# Fitting an antibody to Mediator subunit 20

A protein surface that mixes charged groups with exposed hydrocarbon poses a double problem: a binder must cover the nonpolar atoms while compensating every polar group that it strips of water. Here the surface belonged to Mediator of RNA polymerase II transcription subunit 20 (mdt-20) from Caenorhabditis briggsae, and the binder was an antibody Fv.

Target sequence: MGVSWVFEAEQTAKSVERILEGIGAELMGQFQVDVIPYNPATPSTDYATNIVMHHSKCPQSTFSICPKTDFRVSPKAVCDRGFDLILGKLAGGLVIDNAGKIEINGNEYNIHSDWTVRVGTATQGTTVKGVVVEVEYDPTVIIVQCREMMAEFIKQVFNKYHETQPEIFKITEKPERYSTLDTMWQYLQIAAKLRKKT

Starting Fv: VH: EVQLVQSGAEVKKPGATVKISCKVSGYTFTDYYMNWVQQAPGKGLEWMGWVDPEDGETDVAEKFQGRVTITADTSTDTAYMELSSLRSEDTAVYYCATDLYYWGSYFDYWGQGTTVTVSS VL: DIQMTQSPSSLSASVGDRVTITCKASQGIRNYVDWYQQKPGKAPKLLIYAASSLQSGVPSRFSGSGSGTDFTFTISSLQPEDIATYYCQQSYSTPFTFGGGTKVEIK

Predicted structure:
Amino acid sequence: MGVSWVFEAEQTAKSVERILEGIGAELMGQFQVDVIPYNPATPSTDYATNIVMHHSKCPQSTFSICPKTDFRVSPKAVCDRGFDLILGKLAGGLVIDNAGKIEINGNEYNIHSDWTVRVGTATQGTTVKGVVVEVEYDPTVIIVQCREMMAEFIKQVFNKYHETQPEIFKITEKPERYSTLDTMWQYLQIAAKLRKKT
Amino acid sequence: EVQLVQSGAEVKKPGATVKISCKVSGYTFTDYYMNWVQQAPGKGLEWMGWVDPEDGETDVAEKFQGRVTITADTSTDTAYMELSSLRSEDTAVYYCATDLYYWGSYFDYWGQGTTVTVSS
Amino acid sequence: DIQMTQSPSSLSASVGDRVTITCKASQGIRNYVDWYQQKPGKAPKLLIYAASSLQSGVPSRFSGSGSGTDFTFTISSLQPEDIATYYCQQSYSTPFTFGGGTKVEIK
């Protein structure tokens, strides 16, 4: 997977998809992201909220983040598919918050082979919370090689959203390898804000 | 160990502005939203808004839009609520409150309250 | 905005009585309801979160139940120190609205 820029769209999923179809995007299939909070069973200094996430494009992975506002200080891990079962058995310290779960379901598009765009509707239970768009530039995992080109792509396609870069894109001058955890952090931040909206 | 300490009581005239501070200790200020709650005498609690100290993003209840400004100063670990164009019905106790649960919004820590009296 | 309709607005009960307070949300809010106790001159204190989860240090005589739109807070055996005003709050979406409160007194 390449570098991704994830944002909340103001338009409906159908409207965003019409924009993509209008520029010749090819529908490639469906995608899903889920964002699942696990809370301390009792208040404790030993346990904090753990956000467990899955992305359908990484079916063998479970992503775990104990979020702080700063990505770099947030404890995080990529685990195998069995991690959820392990969390449920760790001495009852964490319990799943099914009511807090955010699911993002939608369609994946390809544009000129290098670009993958995922358009999904975020829901909490049956309540629609918003529309999430992931723009992925497939050929590189080095943010500095593509972040300006990604901003221009978003500007040309959507004529907005390009001015608010993901936190991860504001890192230091040194090249860092982009990983799927960086994408999942973006989904986590958006999901946390969407959960609290009307 | 978690503490939210608010500034002292204030007496103001109609049309004035009040700015209440809420200094935190015992947790990382930038990790959690800070909320403000109004309680008029003999009345219930009313949520005013929140600020994210990390980036300064806020949400303000419609009733208070245009008159309230909620801010955070990360150099002093202090949140502020400023209410302008004060009216007699703004006489109330004002609380800061935080939810040390990133995903939720239940308020497990509260400031001691700041009484604002608006009188001529 | 989600409205929280709390009832009763006040009640009187004897020590040892079972006390029940209800809140109804104007729309489905799943289990995002919290219950607070406020004594005169003090800040509110969280008792119950997520409809039914007891906050640390809170006596077991306090409990909560419900989901969707209808929520109940119960004191199984009222004690003299439970004289206070109780509030529900929805924490589902902003604005995070409170119920009107229930003042509990001893007969």
């Amino acid at each position: 997977m390449g570098v991704s820029w994830v944002f909340e769209a103001e338009q409906t999923a159908k409207s965003v998809e019409r924009i993509l179809e209008g520029i010749g995007a090819e529908l490639m299939g469906q995608f899903q992201v889920d964002v699942i909070p696990y809370n301390p069973a009792t208040p404790s200094t030993d346990y904090a909220t753990n956000i467990v996430m899955h992305h359908s494009k990484c079916p063998q992975s479970t992503f775990s983040i104990c979020p702080k506002t700063d990505f770099r200080v947030s404890p995080k891990a990529v685990c195998d598919r069995g991690f959820d079962l392990i969390l449920g058995k760790l001495a009852g310290g964490l319990v799943i918050d099914n009511a807090g779960k955010i699911e993002i379901n939608g369609n994946e598009y390809n544009i000129h082979s290098d670009w993958t765009v995922r358009v999904g509707t975020a829901t909490q239970g049956t309540t629609v919370k918003g529309v999430v768009v992931e723009v992925e530039y497939d050929p590189t995992v080095i943010i500095v090689q593509c972040r300006e080109m990604m901003a221009e792509f978003i500007k040309q396609v959507f004529n907005k959203y390009h001015e608010t870069q993901p936190e991860i894109f504001k890192i230091t001058e040194k090249p860092e390898r982009y990983s799927t955890l960086d994408t999942m952090w973006q989904y986590l931040q958006i999901a946390a804000k969407l959960r609290k909206k009307t | 160990e978690v503490q939210l300490v608010q500034s002292g009581a204030e007496v103001k005239k109609p049309g004035a502005t009040v700015k209440i501070s809420c200094k935190v200790s015992g947790y990382t200020f930038t990790d959690y939203y800070m909320n403000w709650v109004q309680q008029a005498p003999g009345k219930g609690l009313e949520w005013m808004g929140w600020v994210d100290p990390e980036d300064g993003e806020t949400d303000v209840a419609e009733k208070f839009q245009g008159r309230v400004t909620i801010t955070a100063d990360t150099s002093t670990d202090t949140a502020y609520m400023e209410l302008s164009s004060l009216r007699s019905e703004d006489t109330a106790v004002y609380y800061c409150a935080t939810d040390l649960y990133y995903w939720g919004s239940y308020f497990d820590y509260w400031g001691q309250g700041t009484t604002v009296t608006v009188s001529s | 905005d989600i409205q929280m309709t709390q009832s009763p607005s006040s009640l009187s009960a004897s020590v040892g009585d079972r006390v029940t307070i209800t809140c109804k949300a104007s729309q489905g809010i799943r289990n995002y309801v919290d219950w607070y106790q406020q004594k005169p001159g003090k800040a509110p204190k969280l008792l119950i979160y997520a409809a039914s989860s007891l906050q640390s240090g809170v006596p077991s005589r306090f409990s909560g139940s419900g989901s969707g739109t209808d929520f109940t807070f119960t004191i199984s055996s009222l004690q003299p120190e439970d004289i206070a005003t109780y509030y529900c709050q929805q924490s589902y979406s902003t604005p995070f609205t409170f119920g009107g409160g229930t003042k509990v007194e001893i007969k």

All structures and binding effects were predicted by computation, and none was measured. Numbering runs sequentially along each chain rather than by an antibody scheme. Binder residues are labelled heavy or light; all others are the target's. Each step was built on the current lead and compared with it.

## The light-chain loops and their neighbours

Step 1 combined heavy E54Q/Y101T with light Y32Q/Y92E/F96Q. The starting Fv could not be placed reliably on the target, so its contacts were unknown. The predicted verdict was neutral: the variant was equally poor, still lacked a dependable pose, and was set aside.

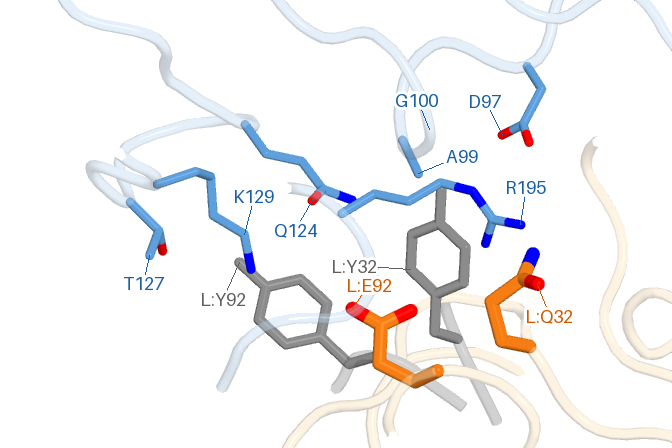
Light Y32Q/Y92E near target Asp97, Gln124 and Arg195, with old side chains gray, new ones orange and target residues blue. The close-ups each come from a single predicted structure, whose polar contacts are dashed; the description keeps to bonds found in a majority of the models.

Step 2 placed two acids in CDR-L3 through light Y92E/T94E. Predicted binding stayed put, with the pose still unresolved, and the starting Fv remained the lead.

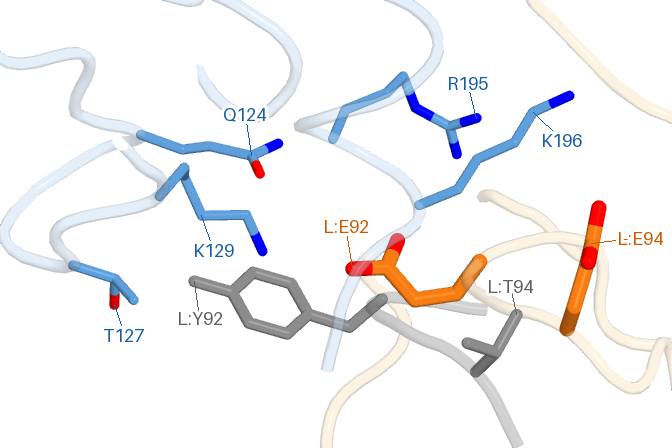
Light Y92E/T94E near target Lys129, Arg195 and Lys196.

Step 3 introduced light G28S/R30S/N31S/S91D/F96Y. Poor predicted binding persisted, and no contacts could be trusted. This variant nevertheless became the current lead.

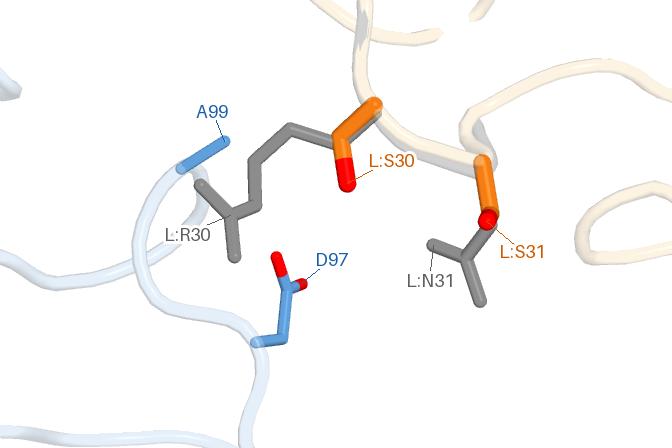
Light R30S/N31S near target Asp97 and Ala99, with the old binder laid onto the new pose.

## Around the heavy-chain loops

Step 4, heavy N35H, replaced a CDR-H1 asparagine whose contacts were unknown. It made predicted binding stronger and was kept. The histidine had no lasting contact with the target, so its effect may have been indirect.

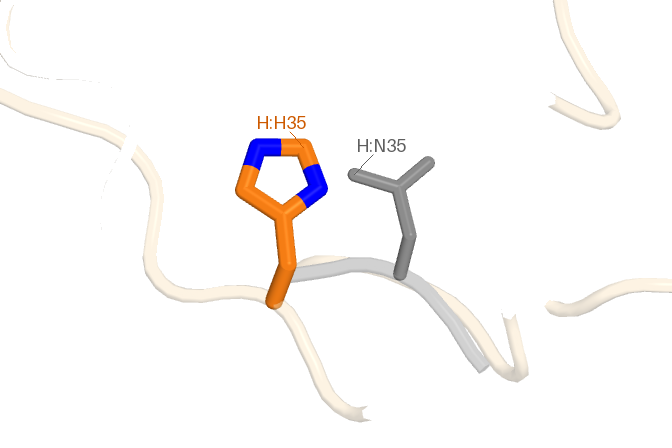
Heavy N35H, with no target residue close enough to draw.

Step 5 joined heavy H35N/T98R/Y102F to light A50D/D91S. Heavy Tyr102 had rested against Pro67 and hydrogen-bonded through its backbone to Lys196, while the backbone of light Asp91 had bonded to Arg195. The other three had no steady partners.

The computed verdict was favorable, and all five mutations were carried forward. Heavy Phe102 lay against Pro67, Leu188 and Gln189, although light Ser91 lost the bond to Arg195. Heavy Trp50 engaged Lys196, and heavy Glu57 formed a salt bridge with Lys193. Better packing and charge pairing plausibly contributed, but no single mutation could be credited.

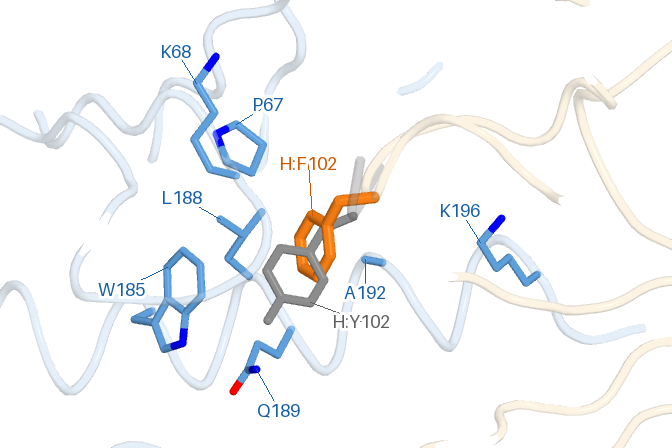
Heavy Y102F among target Pro67, Leu188 and Gln189.

Step 6, heavy S105D, changed a CDR-H3 serine that had hydrogen-bonded to Lys196. Modelled binding stayed about level, and the lead was unchanged. The aspartate formed salt bridges with Arg195 and Lys196, and heavy Trp103 bonded to the Gly100 backbone, but heavy Tyr33 left Lys193. That loss, or the cost of dehydrating charges, may have offset the gains.

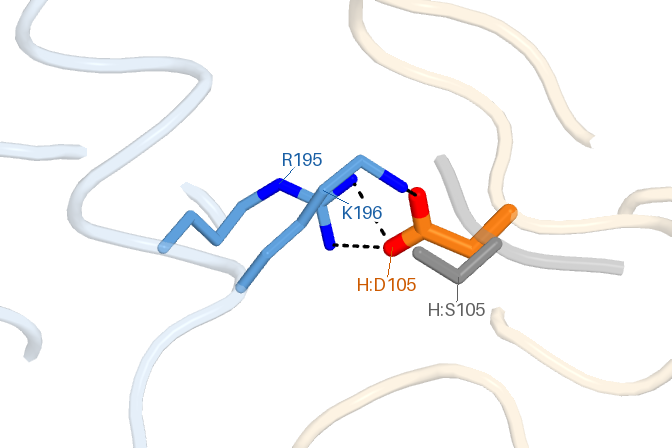
Heavy S105D beside target Arg195 and Lys196.

Step 7, heavy Y106W, enlarged a residue with no regular target contact. For this variant the expected strength of binding shrank, and it was dropped. The tryptophan found no partner either. Heavy Trp50 met Lys197 and light Tyr32 met Ala99, while heavy Tyr33 lost Lys193, suggesting that the larger ring disturbed neighbouring loops.

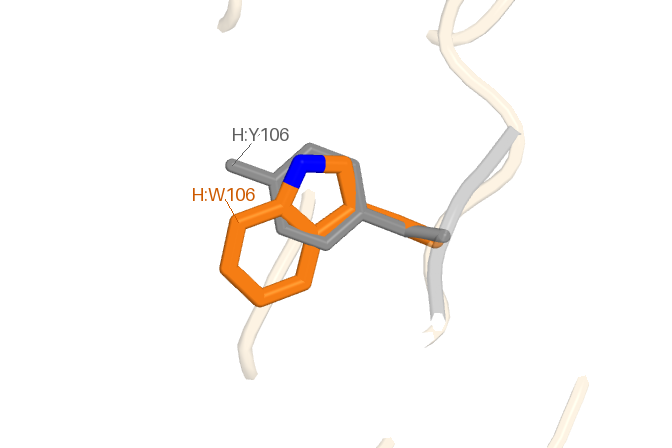
Heavy Y106W, with no target residue within drawing range.

## The CDR-L1 edge

Step 8, light S30H, replaced a serine hydrogen-bonded to Asp97. It made predicted binding far weaker and was rejected. No reliable pose remained, perhaps because an imidazole ring could not fit where the small hydroxyl had.

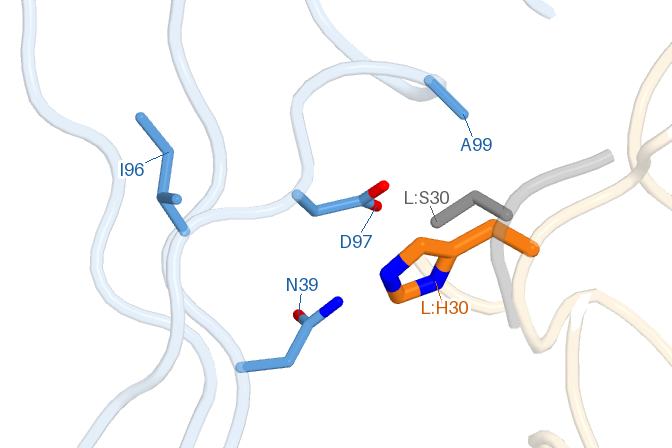
Light S30H near target Asn39, Ile96, Asp97 and Ala99.

## The tip and base of CDR-H3

Step 9 tested heavy F102Y/G104S. The phenylalanine had touched Pro67, Leu188 and Gln189, and the glycine backbone had bonded to Lys196. The predicted verdict was unfavorable, so the lead stood. Heavy Tyr102 now lay against Phe71 with its backbone bonded to Lys196, while heavy Ser104 only grazed the target. Heavy Tyr33 and heavy Trp50 both lost hold of Lys196, a rearrangement that may explain the decline.

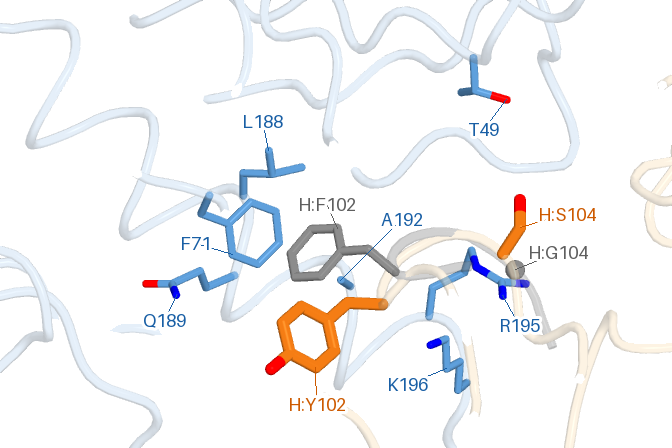
Heavy F102Y/G104S near target Thr49, Phe71 and Lys196.

Step 10, heavy F102Y/S105D, changed the same phenylalanine along with the serine bonded to Lys196. Predicted binding went up, and both mutations were kept. The tyrosine covered Pro67, Leu188 and Ala192, and the aspartate paired with Arg195 and Lys196. Heavy Trp103 gained its bond to Gly100, while light Ser30 lost its bond to Asp97. Since the aspartate alone had been neutral, the tyrosine appeared useful in its company, though step 9 suggested that the benefit depended on context.

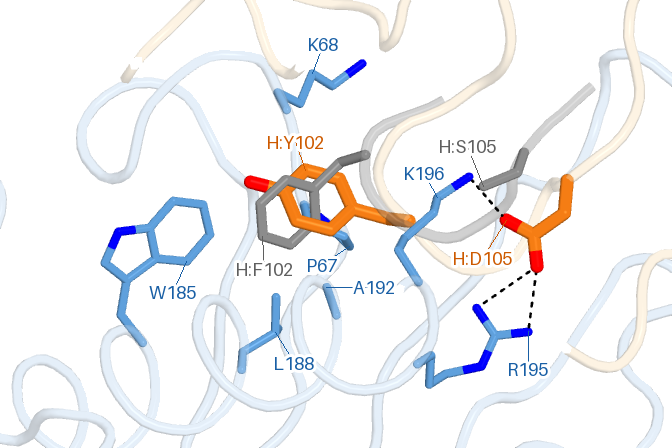
Heavy F102Y/S105D near target Pro67, Ala192, Arg195 and Lys196.

Step 11 reverted two residues that lacked steady target contacts, through heavy R98T and light D50A. Computed binding strength shrank sharply, and the variant was discarded. Its pose became uncertain, which direct contacts did not explain. One possibility was that heavy Arg98 supported CDR-H3 from its base.

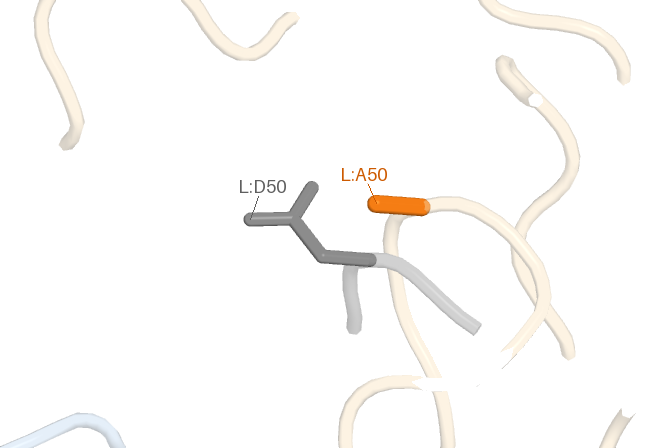
Light D50A, with no target residue near enough to show.

## CDR-L3 and the surrounding rim

Step 12, light Y96D, replaced a tyrosine that only brushed Lys196. It made modelled binding much weaker and was not retained. The aspartate formed no lasting target contact, heavy Leu100 lost its backbone bond to Lys196, and heavy Asp59 lost its bond to Thr198. Heavy Asp31 also approached the like-charged Glu167. The ring had probably helped hold the Fv in position.

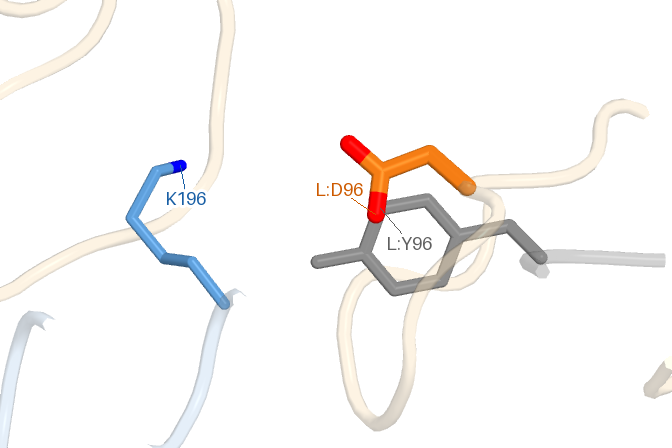
Light Y96D beside target Lys196.

Step 13 combined heavy Y101L with light Y32M/P95L. Light Tyr32 had bonded to Asp97 and lain against it and Gly100. Heavy Tyr101 had skimmed Ala192 and Lys196, and light Pro95 had skimmed Thr198. The predicted verdict was strongly unfavorable, and the lead stood. With no dependable pose, the loss of aromatic contacts could not be separated from the loss of proline's rigidity.

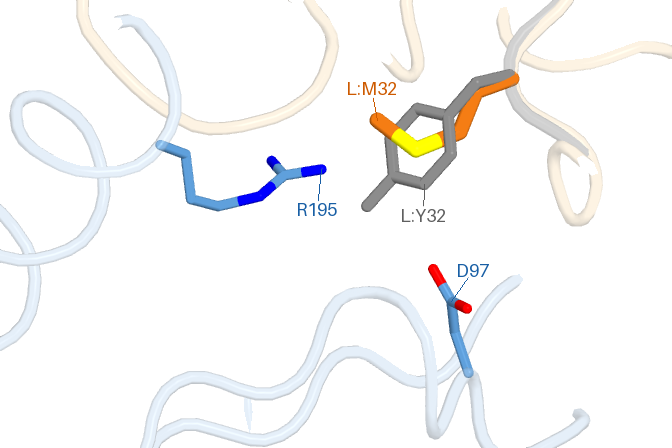
Light Y32M near target Asp97 and Arg195, with the old binder laid onto the new pose.

Step 14 brought together heavy E54R and light D50A/S93E, all at positions without steady target partners. Expected binding went up greatly, giving a new lead. Yet heavy Arg54 merely grazed Thr69 and Gln189, light Glu93 grazed Thr127, and light Ala50 remained unengaged. These contacts did not explain so large a gain, though redistributed charge might have. The presence of light Ala50 here pointed toward heavy R98T as the problem in step 11, without proving it.

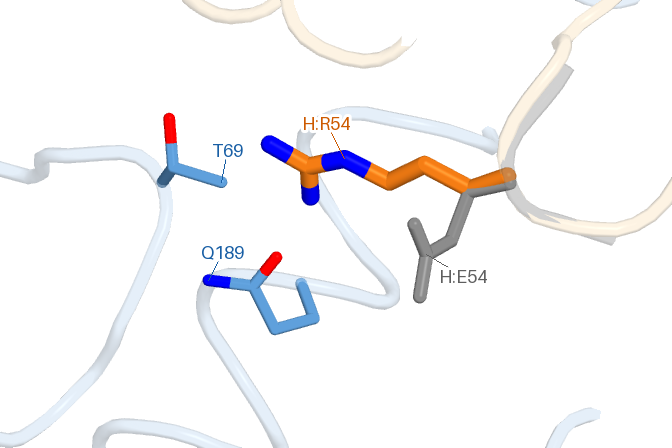
Heavy E54R near target Thr69 and Gln189.

Step 15 paired heavy V60Y with light E93D. The framework valine had no stable target contact, and the glutamate had lightly touched Thr127. Predicted binding strength shrank, and neither mutation was kept. The tyrosine found no partner, and the aspartate just reached Thr198. Heavy Thr30 gained Thr69, but heavy Tyr33 lost Lys193 and heavy Trp50 lost its bond to Lys196, apparently a poor exchange.

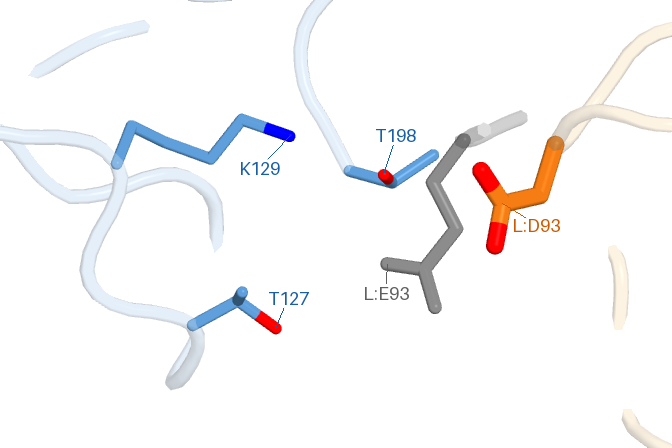
Light E93D near target Thr127, Lys129 and Thr198.

## The flank of CDR-H3

Step 16 combined heavy Y101F/G104S with light E93D. The tyrosine had brushed Ala192 and the glutamate Thr127, while the glycine now had no steady partner. The mutations made predicted binding little different and were not adopted. Heavy Phe101 was unengaged, heavy Ser104 grazed Thr49, and light Asp93 formed a salt bridge with Lys129. Repulsion between heavy Arg54 and Lys193 may have cancelled any benefit.

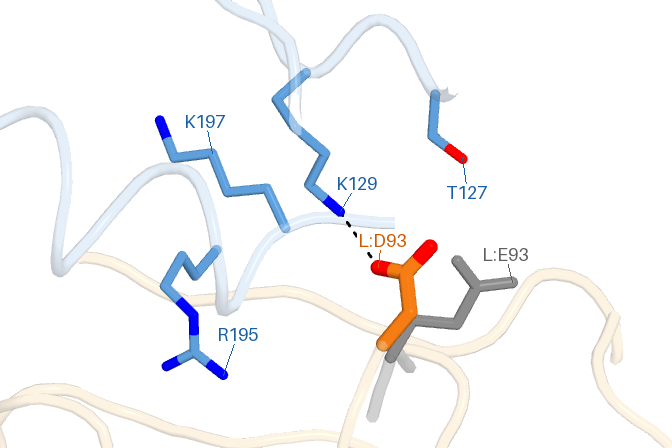
Light E93D near target Thr127, Lys129, Arg195 and Lys197.

Step 17 combined light E93D with heavy N35H/G104H, neither heavy-chain residue having held the target. The computed verdict was unfavorable, leaving the lead unchanged. The Lys129 bridge formed again and heavy His104 skimmed Asn39 and Thr49, but hydrogen bonds from heavy Asp31 to Thr69 and from light Tyr96 to Lys196 disappeared. Added bulk may have shifted the loops, although heavy N35H had helped an earlier lead.

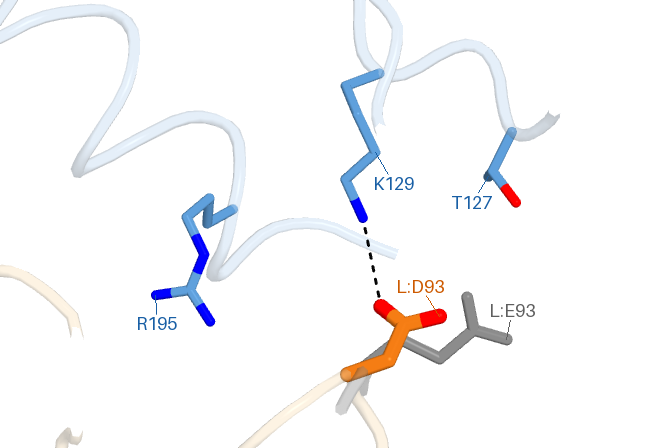
Light E93D near target Thr127, Lys129 and Arg195.

Step 18 changed the unengaged glycine alone, through heavy G104S. Predicted binding went up slightly, and the mutation was kept. The serine only brushed Thr49, but heavy Tyr102 and light Tyr92 gained bonds to the backbones of Lys68 and Ala99, respectively. Serine may have steadied the loop, a small benefit that different surroundings could have masked in steps 9 and 16.

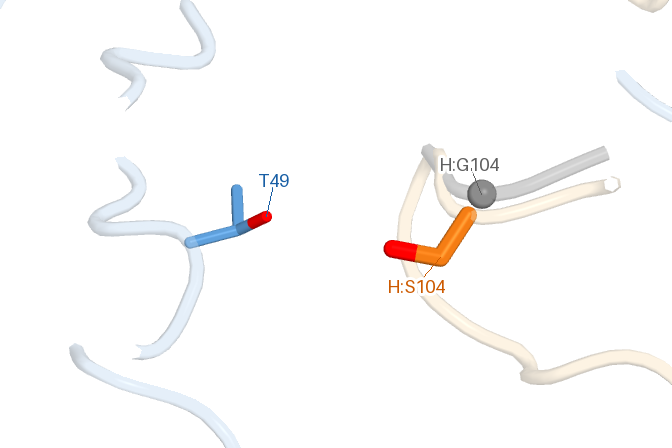
Heavy G104S beside target Thr49.

## The interface as a whole

Step 18 gave the best design, with a confidently modelled interface and far better predicted binding than the start. It carried heavy E54R/T98R/G104S/S105D and light G28S/R30S/N31S/S93E/F96Y.

Final Fv: VH: EVQLVQSGAEVKKPGATVKISCKVSGYTFTDYYMNWVQQAPGKGLEWMGWVDPRDGETDVAEKFQGRVTITADTSTDTAYMELSSLRSEDTAVYYCARDLYYWSDYFDYWGQGTTVTVSS VL: DIQMTQSPSSLSASVGDRVTITCKASQSISSYVDWYQQKPGKAPKLLIYAASSLQSGVPSRFSGSGSGTDFTFTISSLQPEDIATYYCQQSYETPYTFGGGTKVEIK

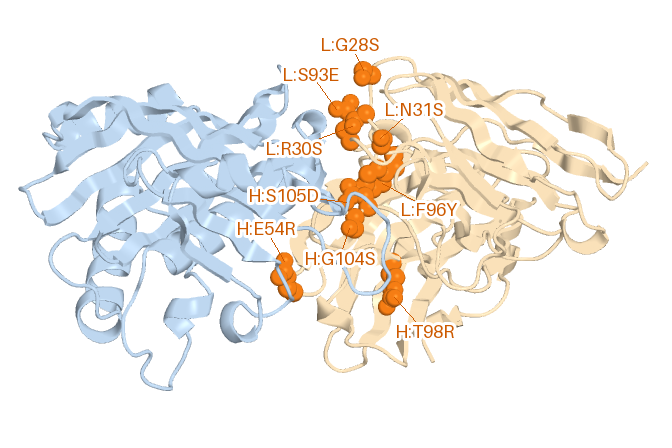
The final complex, with the target pale blue, the binder pale orange and side chains that differ from the start as orange spheres.

The predictions favored a binder that surrounded the target's basic residues with acids and aromatic rings. Heavy Asp52, Asp55 and Glu57 paired with target Lys193, heavy Asp99 with Lys196, and heavy Asp105 with Arg195 and Lys196. Heavy Tyr33 and heavy Trp50 supplied flat faces suited to lysine's hydrocarbon stem.

Large aromatics also covered the less polar surface. Heavy Trp103 lay among target Val35, Pro37, Ile51 and Ala191, and heavy Tyr102 against Pro67 and Ala192. At the rim, hydrogen bonds linked heavy Asp31 to Thr69, light Tyr32 to Asp97, light Tyr92 to Ala99, and heavy Asp59 and light Thr94 to Thr198.

The models preferred serine at light 30 and, narrowly, at heavy 104, along with tyrosine at light 96 and heavy 106. Heavy Arg54, heavy Arg98 and light Glu93 were supported only within combinations. The predictions argued against extra bulk at light 30 or heavy 106, against an acid in place of light Tyr96, and against new contacts gained at the expense of the aromatic hold on target Lys196.